User: The target is a response regulator from Pedobacter.

Target sequence: MKKSTSNKWSCAVVDDDATMVTVLENYISQISKLKLVGSYTDPKEALNKLGQGQEVDFLFLDIKMEISGLDMARMLRNKINHIIFITAYKQFALEAFQVHCDHYLVKPVDFSKFLSAINDVVKRKRRQEILTAGFESKETY

Starting nanobody, numbered sequentially: DVQLQASGGGSVQAGGSLRLSCVASQNISDSNIMGWYRQVPGSQRERVALINDDSTFYAGSVEGRFTISRDNAKNSIYLQMNNLKPEDSAVYYCRALMGDIYWGQGTQVTVSS

Model: All structures and outcomes here are computed predictions, not laboratory measurements.

User: What does R95Y do? The binder's Arg95, in CDR3, forms a salt bridge with the target's Glu25.

Model: Predicted affinity is far lower, and the mutant has no reliable placement. Nothing in this setting seems to make up for the lost charge pair. The starting design stays.

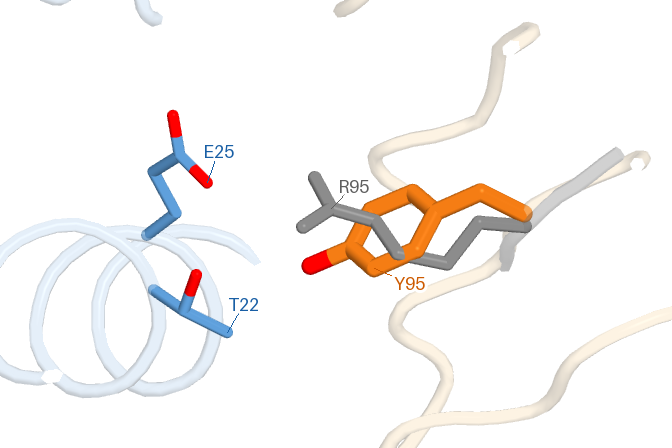
R95Y overlaid on the earlier pose near Thr22 and Glu25, with the old side chain gray, the new one orange and target residues blue. Each close-up shows one of several predicted models, with close polar atoms joined by dashes; the text counts only contacts that most of the models share.

User: What about N52Q + F57I + L97A? In CDR2, Asn52 touches the target's Leu36 and Phe57 covers its Leu36, Val37 and Gly38. In CDR3, Leu97 lies against the target's Glu25 and Asn26.

Model: This mutant is predicted to bind more tightly and becomes the best design so far. Gln52 keeps a hydrogen bond to the target's Leu36 backbone, Ile57 covers the same patch, and Ala97 leaves Glu25. The binder's Asp100 and Ile101 now reach the target's Asn26. CDR3 may sit closer, though no single swap can be credited.

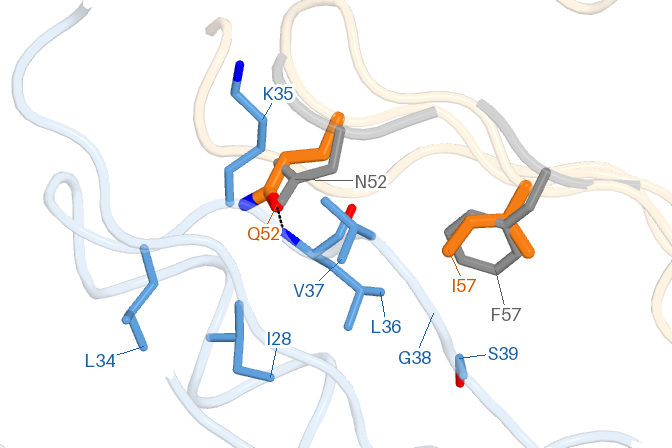
N52Q and F57I beside target residues Leu34 to Ser39.

User: Next is D53Y, in CDR2, where Asp53 only grazes the target's Lys8 and Lys35.

Model: The modelled interaction gets much weaker, with no dependable pose, so Asp53 stays. Such faint contacts don't explain the drop.

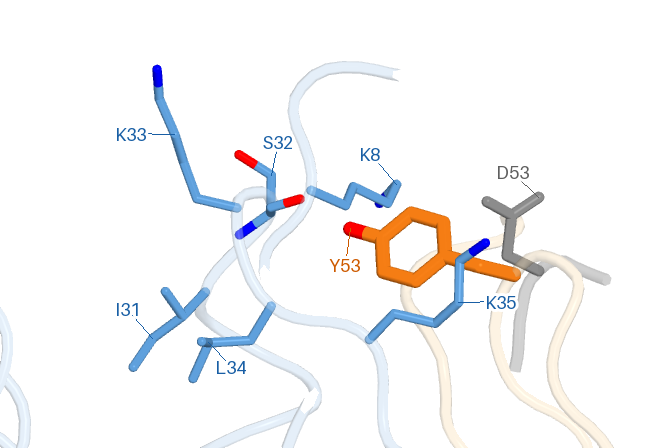
D53Y overlaid on the earlier pose near target Lys8 and Lys35.

User: And R95Y on the current design? Arg95 now hydrogen-bonds to the target's Thr22 as well as pairing with Glu25.

Model: Predicted affinity increases, and Tyr95 is carried forward. It rests against both residues, hydrogen-bonding to Glu25 and the Thr22 backbone. The binder's framework joins in, Tyr37 meeting the same pair and Gln44 reaching the target's Asp16, while Ser31 and Arg47 lose some contacts. The earlier swaps, perhaps L97A especially, may have made room for the ring.

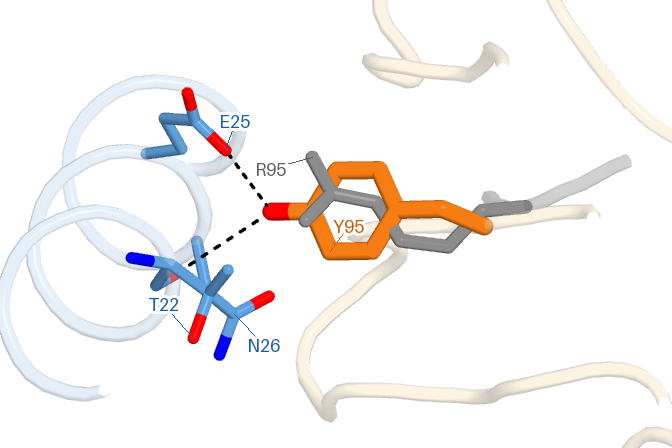
R95Y with target Thr22, Glu25 and Asn26.

User: What happens with A97L? Ala97 touches the target's Asn26, and its backbone bonds to Ser29.

Model: It ranks far worse, without a trustworthy pose, and Ala97 stays. Leucine was tolerated alongside Arg95, but both mutants pairing it with Tyr95 fare badly. The two side chains probably compete for space near the target's Glu25.

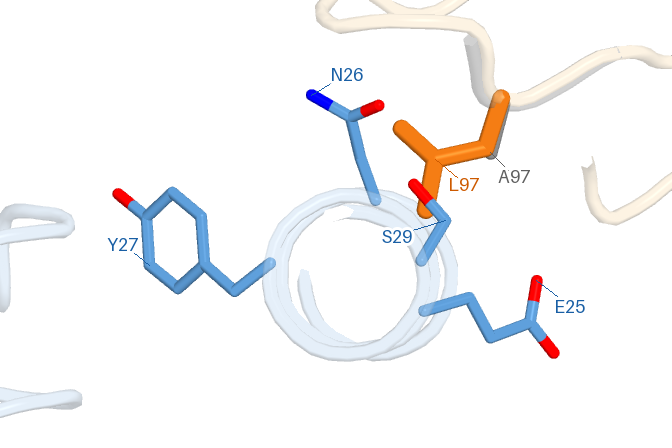
A97L overlaid on the earlier pose near target Glu25, Asn26 and Ser29.

User: How about S55Y? This CDR2 serine touches the target's Lys35 and hydrogen-bonds to its Leu36 backbone.

Model: Predicted affinity is about the same, so Ser55 stays. Tyrosine keeps the Lys35 contact and trades the Leu36 bond for one to the target's Ser6, apparently an even exchange.

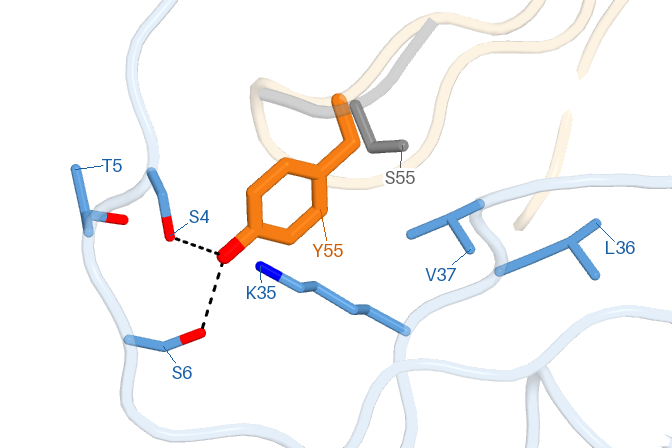
S55Y with target Ser6, Lys35 and Leu36.

User: What does Y95N do? Tyr95 lies against the target's Thr22 and Glu25, hydrogen-bonding to both.

Model: The mutant is predicted to bind far more weakly, and its placement is uncertain. Asparagine can form hydrogen bonds, but is probably too short to replace the ring and its hydroxyl. Tyr95 remains.

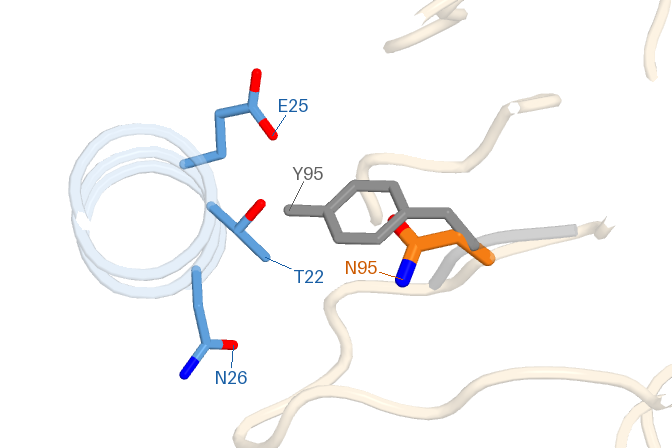
Y95N with target Thr22, Glu25 and Asn26.

User: And D54F + S55A + G99N? Asp54 brushes the target's Lys35, Ser55 contacts its Lys35 and Leu36, and the backbone of Gly99, in CDR3, bonds to its Asn26.

Model: Predicted affinity decreases sharply, no convincing pose emerges, and none is kept. Losing the serine hydroxyl, removing a charge near lysine or crowding the glycine position could each contribute.

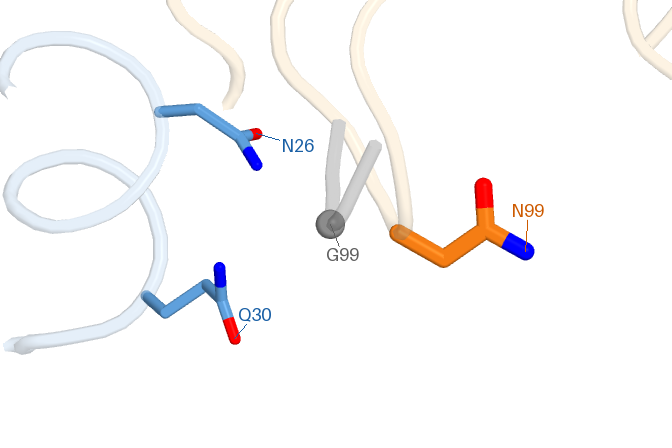
G99N overlaid on the earlier pose near target Asn26 and Gln30.

User: What about I101H? Ile101, in CDR3, sits against the target's Thr22, Val23 and Asn26.

Model: The modelled interaction gets far weaker, with no settled pose, so Ile101 stays. A flat, polar ring likely fits this partly hydrophobic helix face less well than a branched aliphatic side chain.

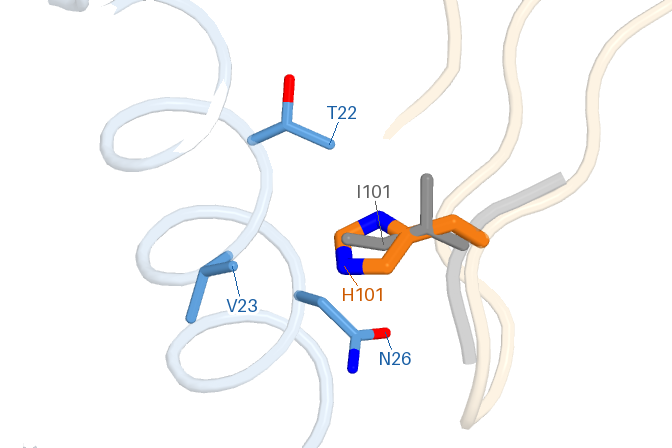
I101H with target Thr22, Val23 and Asn26.

User: What does G99V do? Gly99 meets the target through its backbone bond to Asn26.

Model: It ranks much worse, and Gly99 stays. Valine keeps that bond, but the binder's Asp100 loses its own to Asn26, and Ser55 loses its bond to the target's Leu36. New contacts from the binder's Arg47 and Met98 don't compensate. The loop may need glycine's backbone freedom.

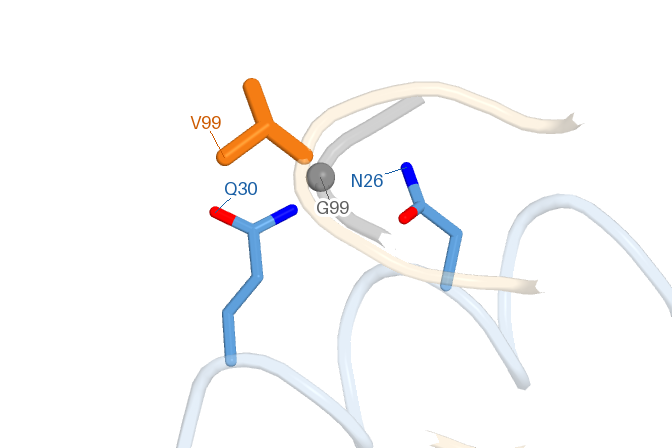
G99V with target Asn26 and Gln30.

User: Next is S31T, in CDR1, where Ser31 just skims the target's Ser29.

Model: Predicted affinity is essentially unchanged, and Ser31 stays. Threonine only grazes the target's Lys8 and Ser29, so its extra methyl probably has little to engage.

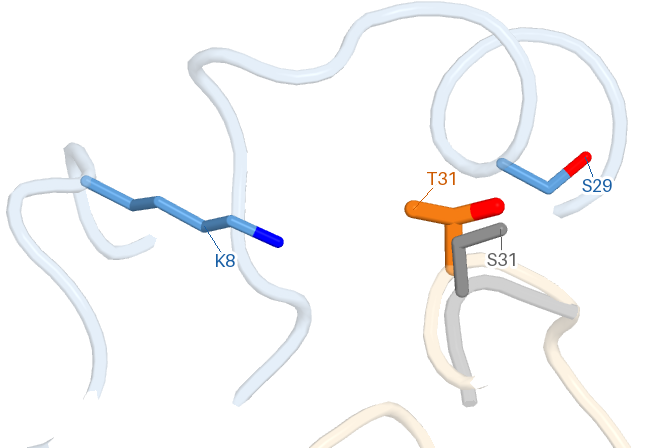
S31T with target Lys8 and Ser29.

User: How about D53E + G99S + I101Y? Asp53 now forms a salt bridge with the target's Lys8, Gly99 bonds to its Asn26, and Ile101 covers its Thr22, Val23 and Asn26.

Model: This mutant is predicted to bind much more weakly, lacks a credible pose and is dropped. Glutamate preserves the charge, making the CDR3 swaps likelier causes, but their effects can't be separated.

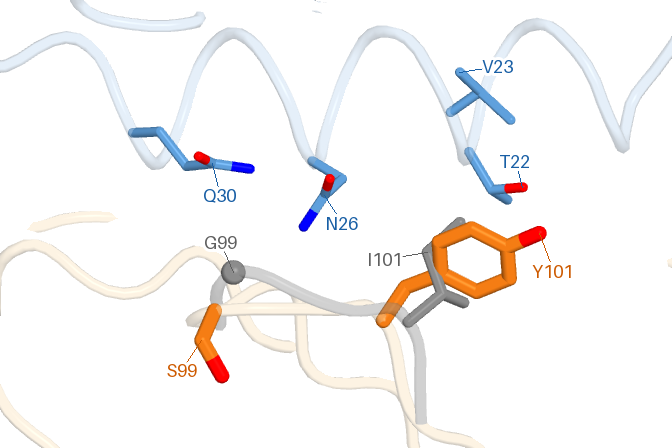
G99S and I101Y with target Thr22, Val23, Asn26 and Gln30.

User: And Y95W + G99H + D100G? Tyr95 engages the target's Thr22 and Glu25, while the Gly99 and Asp100 backbones bond to its Asn26.

Model: Predicted affinity is much lower, the pose is unreliable, and none carries forward. Tryptophan lacks tyrosine's hydroxyl, and shifting the glycine along may reshape the loop. Either could be responsible.

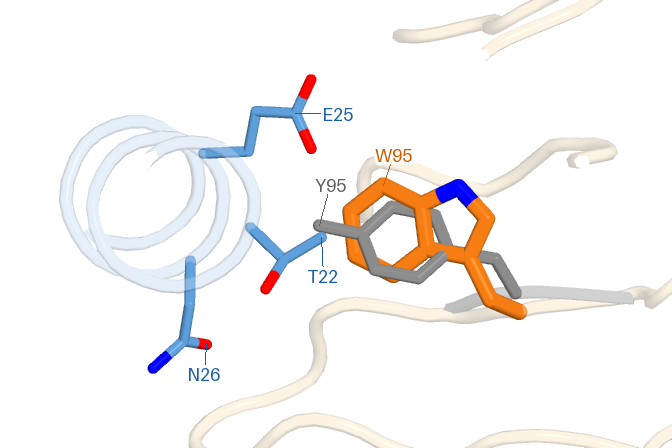
Y95W with target Thr22, Glu25 and Asn26.

User: What does I101Y do alone, at that contact with the target's Thr22, Val23 and Asn26?

Model: Predicted affinity decreases steeply, with no clear placement, so Ile101 stays. Together with the histidine result, this suggests the site accommodates rings poorly.

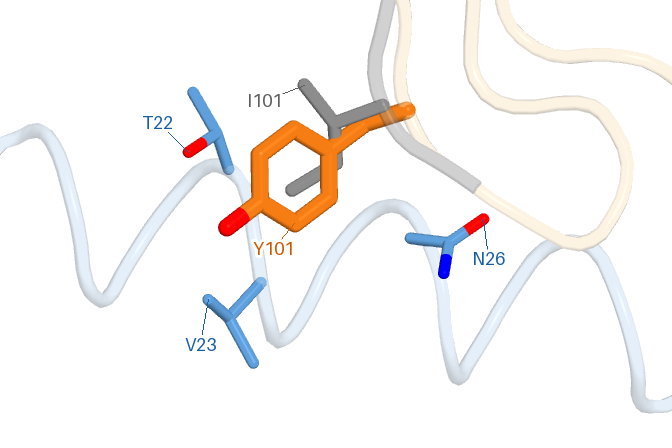
I101Y with target Thr22, Val23 and Asn26.

User: What about D53Y on the current design, where Asp53 pairs with the target's Lys8?

Model: The modelled interaction gets stronger, making this the best design so far. Tyr53 gives up the salt bridge and lies against the target's Lys8 and Lys35, plausibly along their hydrocarbon stems. Only Tyr95 distinguishes this mutant from the earlier D53Y, so it may steady a pose in which the ring fits.

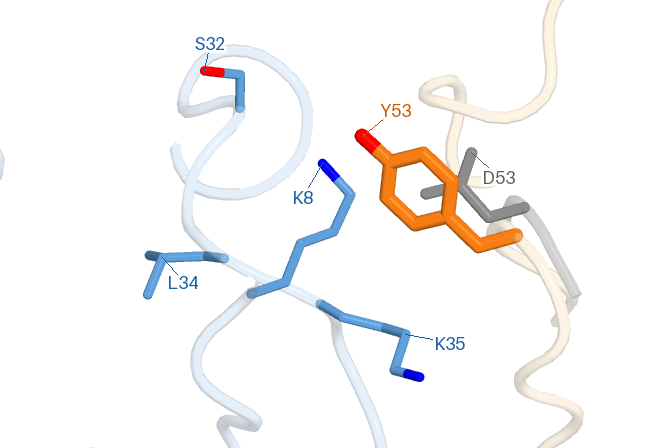
D53Y with target Lys8, Ser32, Leu34 and Lys35.

User: How does S31N + Y95K + G99P fare? Ser31 skims the target's Ser29, Tyr95 engages its Thr22 and Glu25, and Gly99 bonds to its Asn26.

Model: It ranks far worse, has no dependable pose and is set aside. Lysine could pair with Glu25 but lacks the ring, while proline stiffens the loop and has no backbone NH to donate. No swap is isolated here.

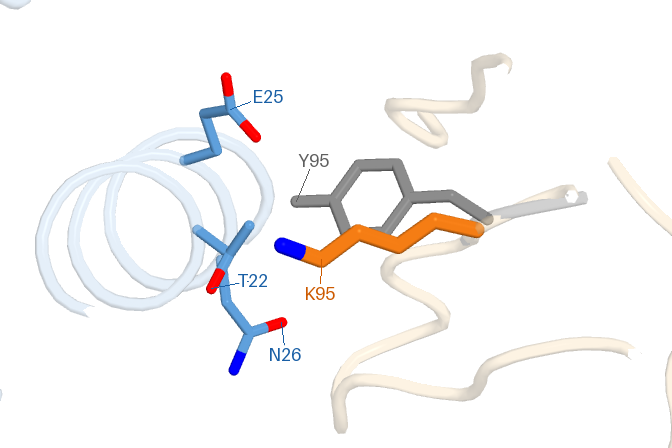
Y95K overlaid on the earlier pose near target Thr22, Glu25 and Asn26.

User: And S31Y, at the same faint contact with the target's Ser29?

Model: Predicted affinity holds about level, and Ser31 stays. Even tyrosine only brushes Ser29, suggesting this position lies at the rim of the interface.

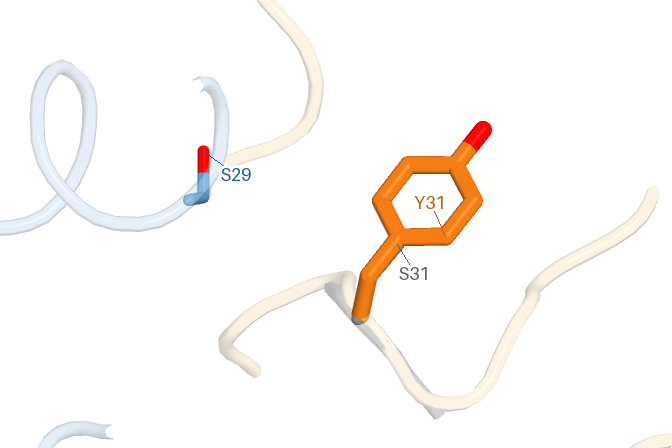
S31Y with target Ser29.

User: Which design is best overall?

Model: The one carrying N52Q + D53Y + F57I + R95Y + L97A. It is predicted to bind far more tightly than the start, with a confidently modelled interface.

Final sequence: DVQLQASGGGSVQAGGSLRLSCVASQNISDSNIMGWYRQVPGSQRERVALIQYDSTIYAGSVEGRFTISRDNAKNSIYLQMNNLKPEDSAVYYCYAAMGDIYWGQGTQVTVSS

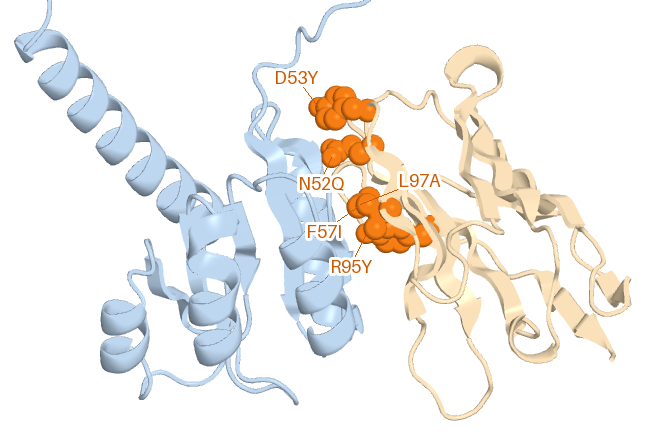
The final complex, target pale blue and binder pale orange, with side chains that differ from the start as orange spheres.

User: What does this target want from a binder?

Model: Along the target's helix from Thr22 to Ser29, the predictions favor tyrosine at binder position 95, bonding to Glu25, together with small Ala97. They also favor flexible Gly99, in a stretch of backbone that bonds to Asn26, and aliphatic Ile101 against Thr22 and Val23. The binder's Ile33, Tyr37 and Trp103 add packing on this helix.

Along the target's strand from Lys35 to Ser39, the favored design uses Gln52 and Ser55 for hydrogen bonds to the Leu36 backbone, Ile57 for hydrophobic contact, and Asp54 for a salt bridge to Lys35. Tyr53 against the target's lysines is favored once Tyr95 is present.

Enlarging binder position 31 or 55 brings no predicted gain. The predictions argue against leucine at 97 alongside Tyr95, shortening Tyr95, replacing Gly99 and putting rings at 101.